Fitting a minibinder to an EthD domain

A lone aspartate stands out in this site on an EthD domain-containing protein from Actinomycetes. It sits on a strand, the only acidic residue in a patch otherwise made largely of alanines, larger hydrophobic side chains and glutamines. A 73-residue minibinder was modelled against this patch and altered step by step. All structures were computed, as was every verdict on whether a change strengthened, weakened or maintained binding; nothing was measured.

The target sequence: MHKLLVLYPHPTDPEAFKAHYEGTHLPLAAKLPGMLDHRYTFEVHAEPESPYFALFEADFPDAATMAAALASPEGQAVQADVPNYATGGAVVLDYPVLTR

The starting binder: SEIVEALLELLRNPKGNQGFIFIVLRVYLRAGLSREDRRRIRDEAERVIRENPDSEIIRRNYQHILEMLDAAA

Here is the predicted structure of the unmutated complex.
């Protein structure tokens, strides 16, 4: 199991972010090949305040499947769309999930 | 290969989310890339830096790509 995590700092227009994200970006992200599952939220908590407005998580069987998805035409479309809504940028992380 | 061509296509769009480029490059460097493929990636990254002289973000990120290639050599 390998995970992709995207953290979004606060955008200049949160309502515009949400509308584009759900209307356009998520349909693009749902097409990523080999993705096992995905989820998101617009409510990220931290004290004294969250540096992030939103996050996206995606599950892949392994790192190679994730990398192929990100490099695919679907991944290229996802990459290209991020500037249309993420005015605060995006932090992209990936990691293996260890289980016992 | 299709994977190297896909990575080159990601490199050619410096306005997109550059985090995908770093992840893809890291994974394929660890799996092994030919000398020619590493050279092609280097040439493309240098071209993008040259064509975007006013962007500090592009310069910094694409210089990091060059550093990743150097570390793998």
């Amino acid at each position: 199991m390998h995970k992709l995590l995207v953290l979004y700092p606060h955008p200049t227009d949160p309502e515009a972010f949400k509308a584009h994200y759900e209307g356009t970006h998520l349909p693009l992200a749902a097409k990523l090949p080999g993705m096992l599952d995905h989820r998101y939220t617009f409510e990220v908590h931290a004290e004294p305040e969250s540096p992030y407005f939103a996050l996206f998580e995606a599950d892949f069987p392994d790192a190679a499947t994730m990398a192929a998805a990100l490099a695919s035409p679907e991944g290229q479309a996802v990459q290209a769309d991020v500037p249309n809504y993420a005015t605060g940028g995006a932090v992209v992380l990936d990691y293996p999930v260890l289980t016992r | 290969s299709e994977i190297v061509e896909a990575l080159l296509e990601l490199l050619r769009n410096p306005k997109g989310n550059q985090g995908f480029i770093f992840i893809v490059l890291r994974v394929y460097l660890r799996a092994g890339l030919s000398r020619e493929d590493r050279r092609r990636i280097r040439d493309e990254a240098e071209r993008v830096i040259r064509e975007n002289p006013d962007s500090e973000i592009i310069r910094r990120n694409y210089q990091h790509i060059l550093e990743m290639l150097d570390a793998a050599a």

The binder faced the target with its first two helices and the loop between them. Each variant was built on the best design so far, called the parent, and compared with it. Changes always refer to binder residues.

The first variant was Arg26Asn, in the binder's second helix, where the arginine formed a salt bridge with that aspartate, the target's Asp94. The predicted effect was negative. Asn26 made no lasting contact, probably because a short, neutral amide has neither the reach nor the charge to pair with the carboxylate.

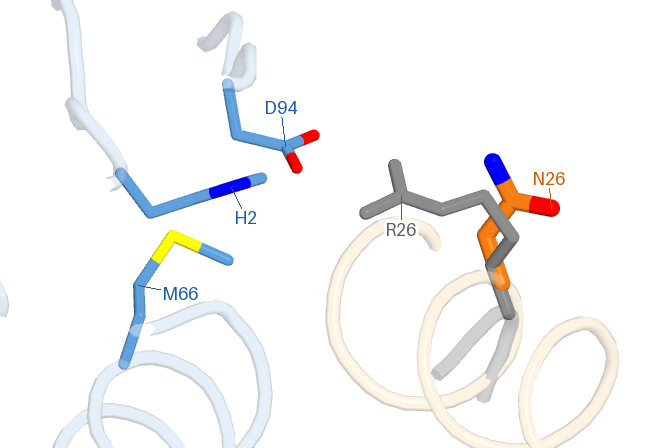
Arg26Asn near the target's His2, Met66 and Asp94, with the old side chain in gray, the new one in orange and target residues in blue. Throughout, dashed lines are the polar contacts of just the one model drawn; the text counts only contacts that most of the models share.

Phe20Leu altered a ring in the same helix that lay against the target's Leu70, Gly75, Val78, Gln79 and Val92. This was computed to be unfavorable. Leucine kept Leu70, Gln79 and Val92 but lost Gly75 and Val78, suggesting that it filled this mostly hydrophobic hollow less well.

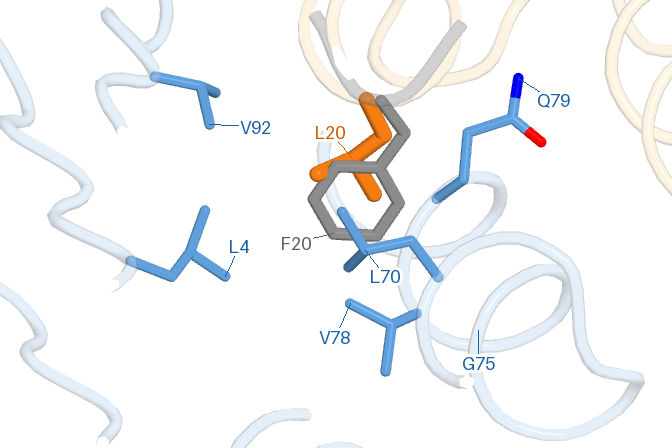
Phe20Leu among the target's Leu4, Leu70, Gly75, Val78, Gln79 and Val92.

Asn13Ser, Lys15Arg and Arg26Asp came together. In the binder's loop, Asn13 had a backbone hydrogen bond to the target's Gln79 and Lys15 grazed Pro83, while Arg26 held the salt bridge. The predicted effect was strongly negative. Ser13 and Arg15 only brushed Gln79, and Asp26 had no steady partner. Placing an acid near Asp94 is a plausible cause, though the loop changes may have contributed.

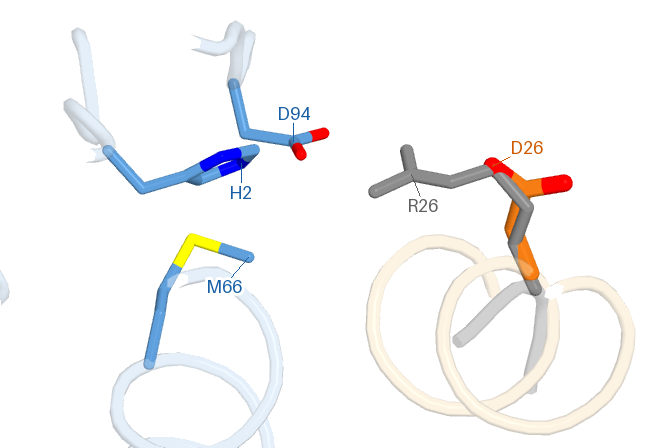
Arg26Asp near the target's His2, Met66 and Asp94.

Asn13Lys changed only the loop residue that was hydrogen-bonded to the target's Gln79. The computed effect was neutral. Lysine just skimmed Gln76 and Gln79, and the binder's Asn17 stopped packing on Gln79, so these particular contacts seemed dispensable.

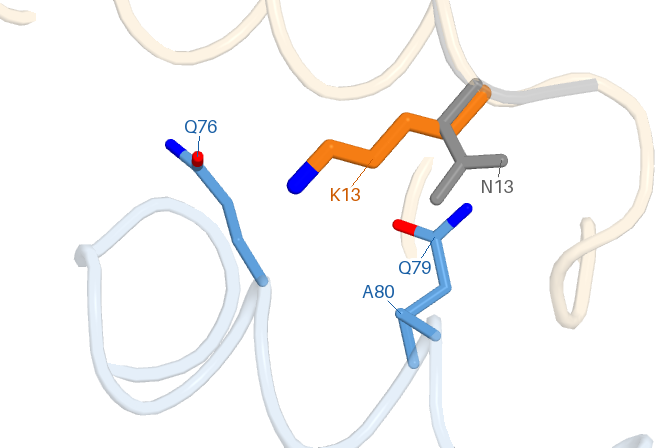
Asn13Lys beside the target's Gln76, Gln79 and Ala80.

In the binder's first helix, Ala6Asn replaced a methyl group resting on the target's Ala71. The change was computed to be strongly favorable, and this variant became the parent. Asn6 still lay on Ala71. Further along the binder, Leu10 gained contact with Gln79, and Asn17 traded its packing on Gln79 for another backbone hydrogen bond to it. The helix and loop may have settled better, but the contacts at position 6 do not explain so large a gain.

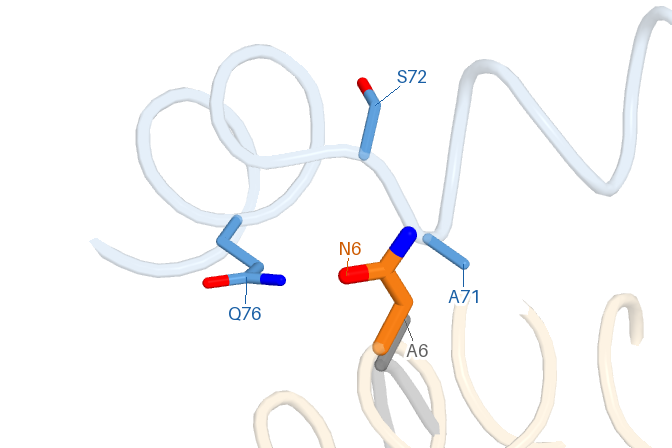
Ala6Asn beside the target's Ala71, Ser72 and Gln76.

Glu9Gly removed a first-helix side chain that leaned on the target's Gln76. Predicted binding was essentially unchanged, and the parent stayed. Glycine hardly reached Gln76, but hydrogen bonds appeared from the binder's Asn6 backbone to Gln76 and from Asn17 to the backbone of the target's Ala90, perhaps offsetting the loss.

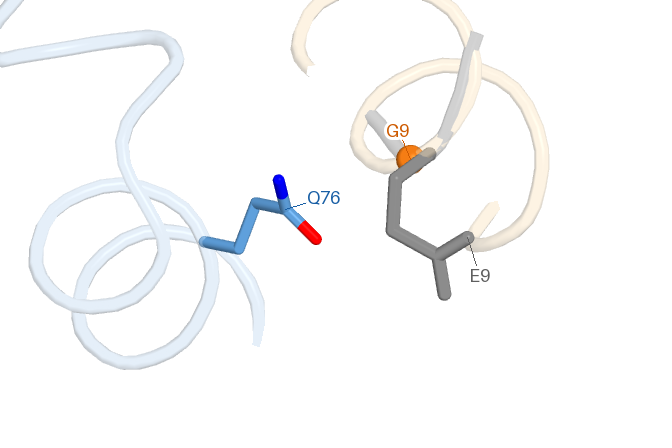
Glu9Gly next to the target's Gln76.

One residue along, Leu10Met replaced a side chain touching the target's Ala71, Gln76 and Gln79. The predicted effect was again neutral. Methionine kept Ala71 and Gln76. The binder's Asn17 lost its backbone hydrogen bonds with Gln79 and Phe20 left Gly75, while Tyr28 gained contact with Ala67. Similar size and hydrophobicity probably made methionine an adequate substitute.

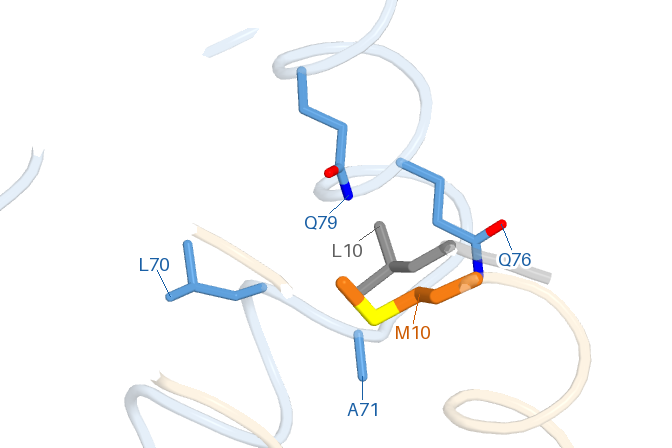
Leu10Met with the target's Leu70, Ala71, Gln76 and Gln79.

Tyr28Met changed a second-helix residue that, in the parent, only grazed the target's Ala67, Ala68 and Ala71. The predicted effect was positive, and the change was carried forward. Met28 made no steady contact itself, but the binder's Ile3 now packed on Ala67 and Ala68. Removing the bulky ring may have let the first helix approach these alanines, whose small side chains allow a close fit.

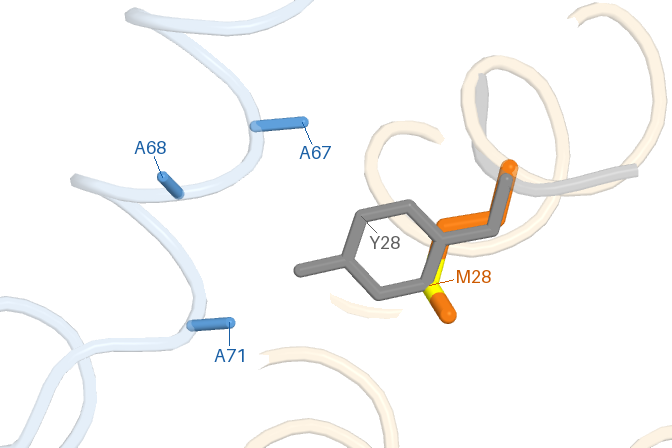
Tyr28Met near the target's Ala67, Ala68 and Ala71.

Leu10Met was then tried on this new parent, where the leucine still touched the target's Ala71, Gln76 and Gln79. It was computed to make little difference. Methionine again held Ala71 and Gln76, and the binder gained the backbone hydrogen bond from Asn6 to Gln76 while losing one from Asn17 to Gln79, apparently an even trade.

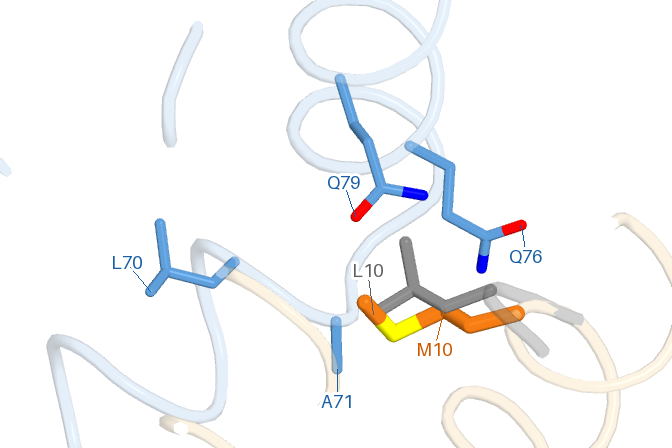
Leu10Met alongside the target's Leu70, Ala71, Gln76 and Gln79.

Another variant combined Glu9Arg, Asn13Ser and Phe20Trp. Glu9 had rested on the target's Gln76, Asn13 had hydrogen-bonded to Gln79, and Phe20 had occupied the hollow around Leu70 and Val92. Together the changes were computed to be unfavorable. Arg9 barely reached Gln76, Ser13 lost contact, and Trp20 kept the old ring's partners except Val92. The binder's Leu10 and Asn17 also lost contacts with Gln79, and Asn17 left Val82. The larger ring may have pushed the loop away, but its share cannot be separated.

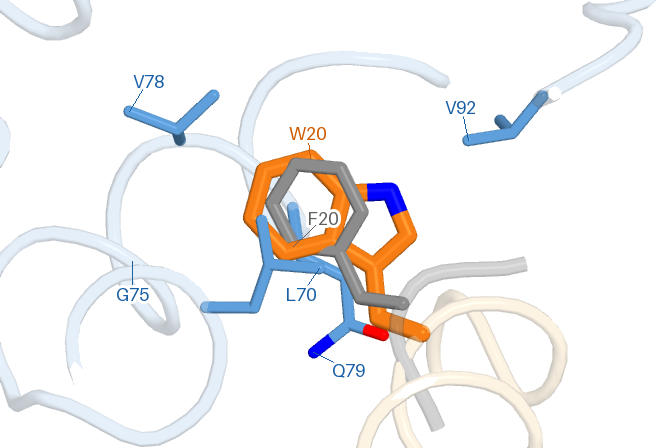
Phe20Trp among the target's Leu70, Gly75, Val78, Gln79 and Val92.

Glu2Gln removed a charge near the binder's amino terminus, at a position with no steady target contact. The predicted effect was neutral. Glutamine found no partner either, which probably explains the indifference.

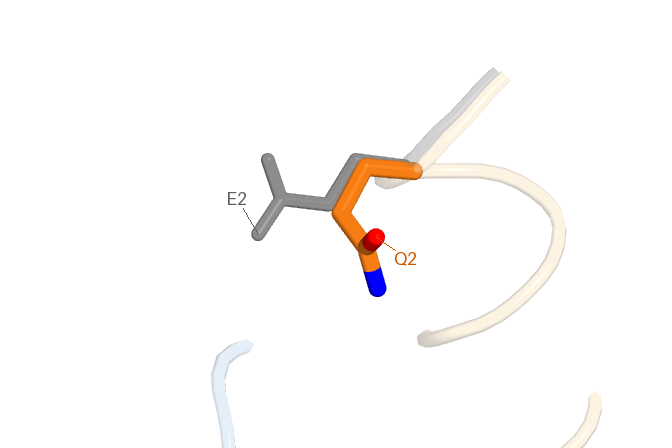
Glu2Gln, with no target residue close enough to be drawn.

Asp37Ser lay in the binder's third helix, where the aspartate made no lasting contact with the target. Computed binding stayed about level. Serine likewise remained clear of the interface, so the lost charge apparently mattered little.

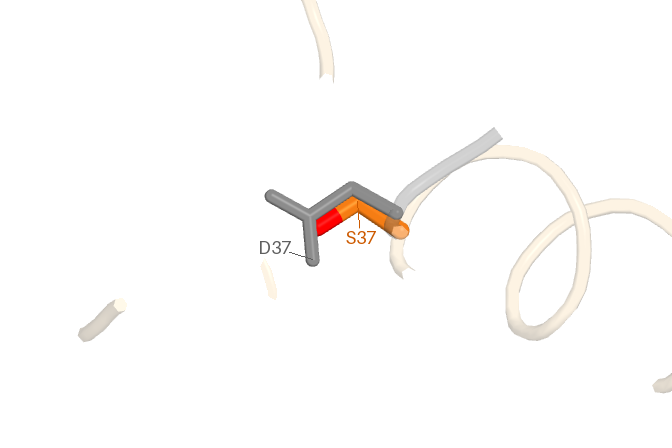
Asp37Ser, with no target residue near enough to show.

Leu10Val, Lys15Arg and Val27Met were introduced as a set. Leu10 had touched the target's Ala71, Gln76 and Gln79, Lys15 had skimmed Pro83, and Val27, in the second helix, had sat on Ala63 and Ala67. The set was computed to be strongly unfavorable. Val10 retained only Gln76, Arg15 brushed Gln79, and Met27 kept both alanines, while the binder's Ile23 lost the target's Met66. Lys15Arg had now appeared in both large predicted losses, but never alone, so it was only a suspect.

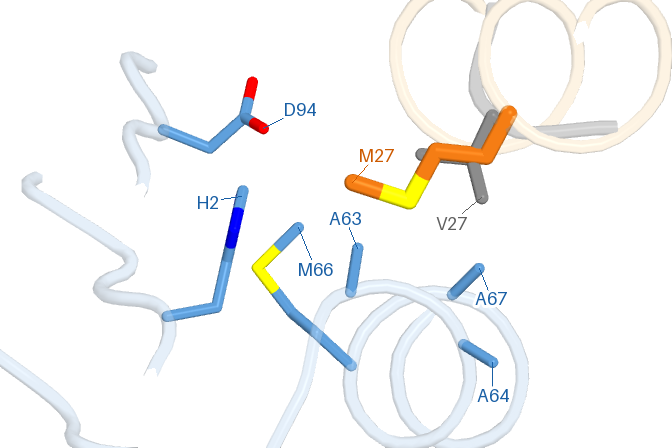
Val27Met near the target's Ala63, Ala64, Met66, Ala67 and Asp94.

Leu10Ala cut back the same leucine that spanned the target's Ala71, Gln76 and Gln79. The predicted effect was neutral. Alanine touched only Gln76, as valine had, so that shrinking footprint alone was unlikely to explain the previous result. The binder's Asn6 and Phe20 gained backbone hydrogen bonds to Gln76 and Gln79 respectively, and Phe20 reached the target's Leu4, possibly compensating.

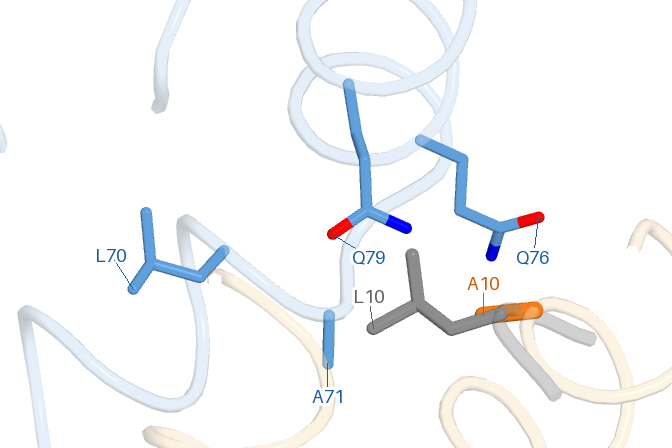
Leu10Ala with the target's Leu70, Ala71, Gln76 and Gln79.

Val27Trp put a large ring where valine had met the target's Ala63 and Ala67. It was computed to be neither favorable nor unfavorable. Tryptophan kept both and added Ala64, while the binder's Ile3 lost Ala68 and Ile23 lost Met66. This stretch of alanines seemed to have room for bulk without rewarding it.

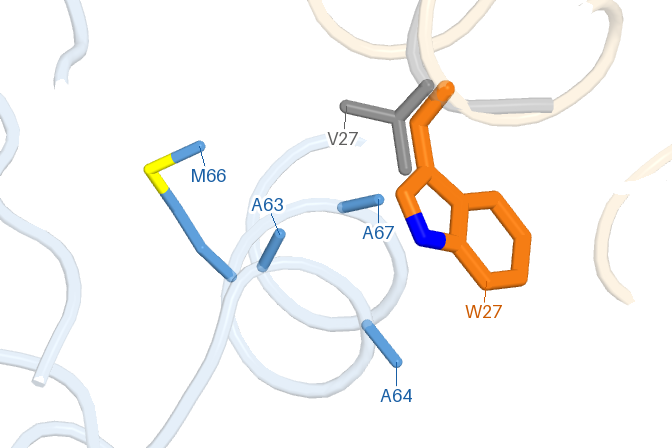
Val27Trp against the target's Ala63, Ala64, Met66 and Ala67.

Leu10Met returned alongside two loop changes, Gly16Ile and Asn17Pro. Leu10 had its usual partners, and Gly16 barely met the target's Gln79, Ala80 and Pro83. Asn17 had backbone hydrogen bonds with Gln79 and packed on Val82. The predicted effect was positive, and all three changes entered the parent.

Met10 lay on Ala71 and Gln76, Ile16 covered Gln76, Gln79 and Ala80, and Pro17 packed on Gln79 and Val82 without the old hydrogen bonds. The binder's Lys15 reached Ala80, and Asn6 gained its backbone bond to Gln76. Phe20 exchanged Gly75 and Val78 for the target's Val6, and Ile3 left Ala68. Since Leu10Met alone had been neutral, the loop pair probably supplied the gain, through added nonpolar contact and perhaps a stiffer backbone, though neither was tested singly.

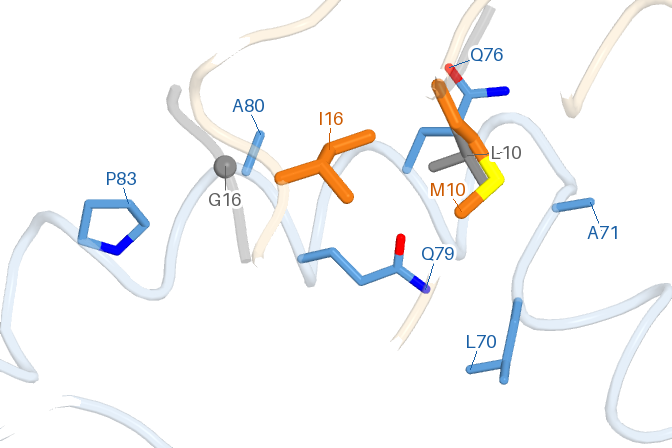
Leu10Met and Gly16Ile with the target's Leu70, Ala71, Gln76, Gln79, Ala80 and Pro83.

Asn6Phe replaced the asparagine that rested on the target's Ala71 and bonded through its backbone to Gln76. This was computed to be unfavorable. Phenylalanine preserved both interactions and added Ser72 and Pro73, so lost contacts at this position were not the explanation. A small polar group may simply suit this spot better than a hydrophobic one.

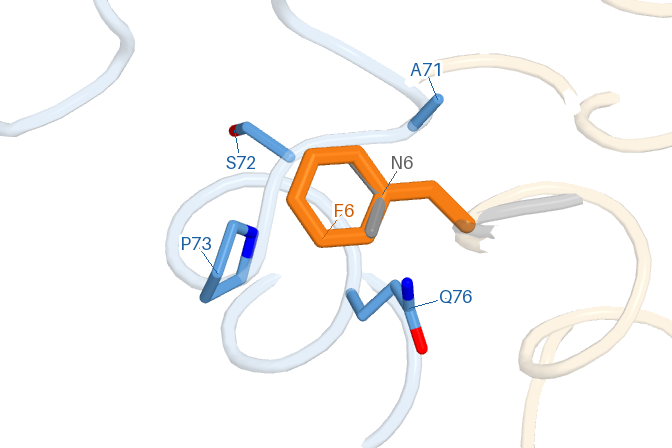
Asn6Phe beside the target's Ala71, Ser72, Pro73 and Gln76.

Ile3Arg, Asn6Leu and Phe20Leu formed one variant. Ile3 had packed on the target's Ala67, Asn6 had engaged Ala71 and Gln76, and Phe20 had touched Val6, Leu70, Gln79 and Val92. The predicted effect was strongly negative. Arg3 shifted to Ala68, Leu6 kept Ala71 but lost the hydrogen bond, and Leu20 held only Leu70 and Gln79. The binder's Lys15 and Ile16 both left Ala80, and Ile16 also left Gln79. Phe20Leu had been unfavorable alone on an earlier parent and probably contributed, but the blame could not be divided.

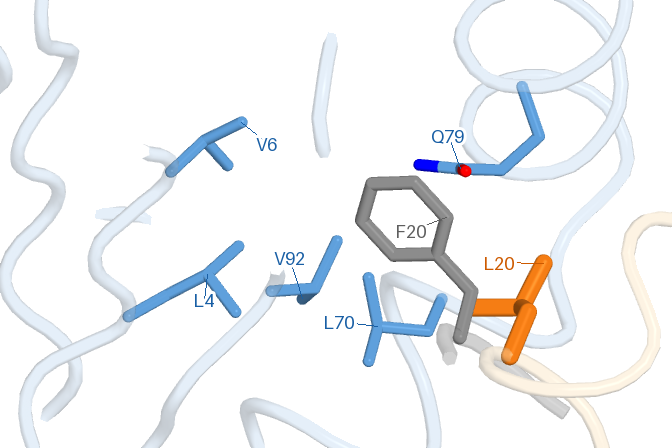
Phe20Leu among the target's Leu4, Val6, Leu70, Gln79 and Val92.

The best design overall carried Ala6Asn, Leu10Met, Gly16Ile, Asn17Pro and Tyr28Met. Its predicted binding was far better than that of the starting binder, and its interface was modelled with confidence.

Its sequence: SEIVENLLEMLRNPKIPQGFIFIVLRVMLRAGLSREDRRRIRDEAERVIRENPDSEIIRRNYQHILEMLDAAA

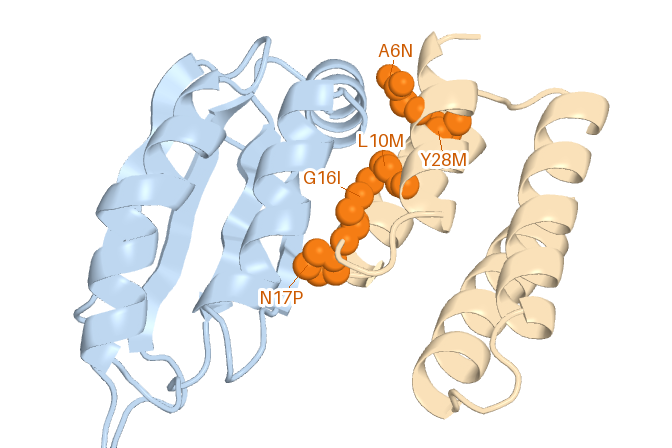
The final complex, with the target in pale blue, the binder in pale orange and side chains that differ from the start as orange spheres.

For this target, the predictions favor a second helix with phenylalanine at binder position 20, in the hollow by the target's Leu70 and Val92, and arginine at 26 to pair with Asp94. The binder's Ile23 and Val24, never varied, completed the modelled hydrophobic face over Met66, Leu70, Ala71 and Val92. The predictions also favor asparagine at binder position 6 beside the target's Ala71, an isoleucine and proline pair at 16 and 17 over Gln76, Gln79, Ala80 and Val82, and methionine over tyrosine at 28, with Ile3 resting on Ala67.

Binder positions 9, 10, 13 and 27 tolerated the single changes tried, as did the noncontacting positions 2 and 37. The predictions argue against losing the positive charge at 26, shrinking the ring at 20 to leucine, or placing a large hydrophobic residue at 6. They cast weaker doubt on tryptophan at 20 and arginine at 3 or 15, which appeared only alongside other changes.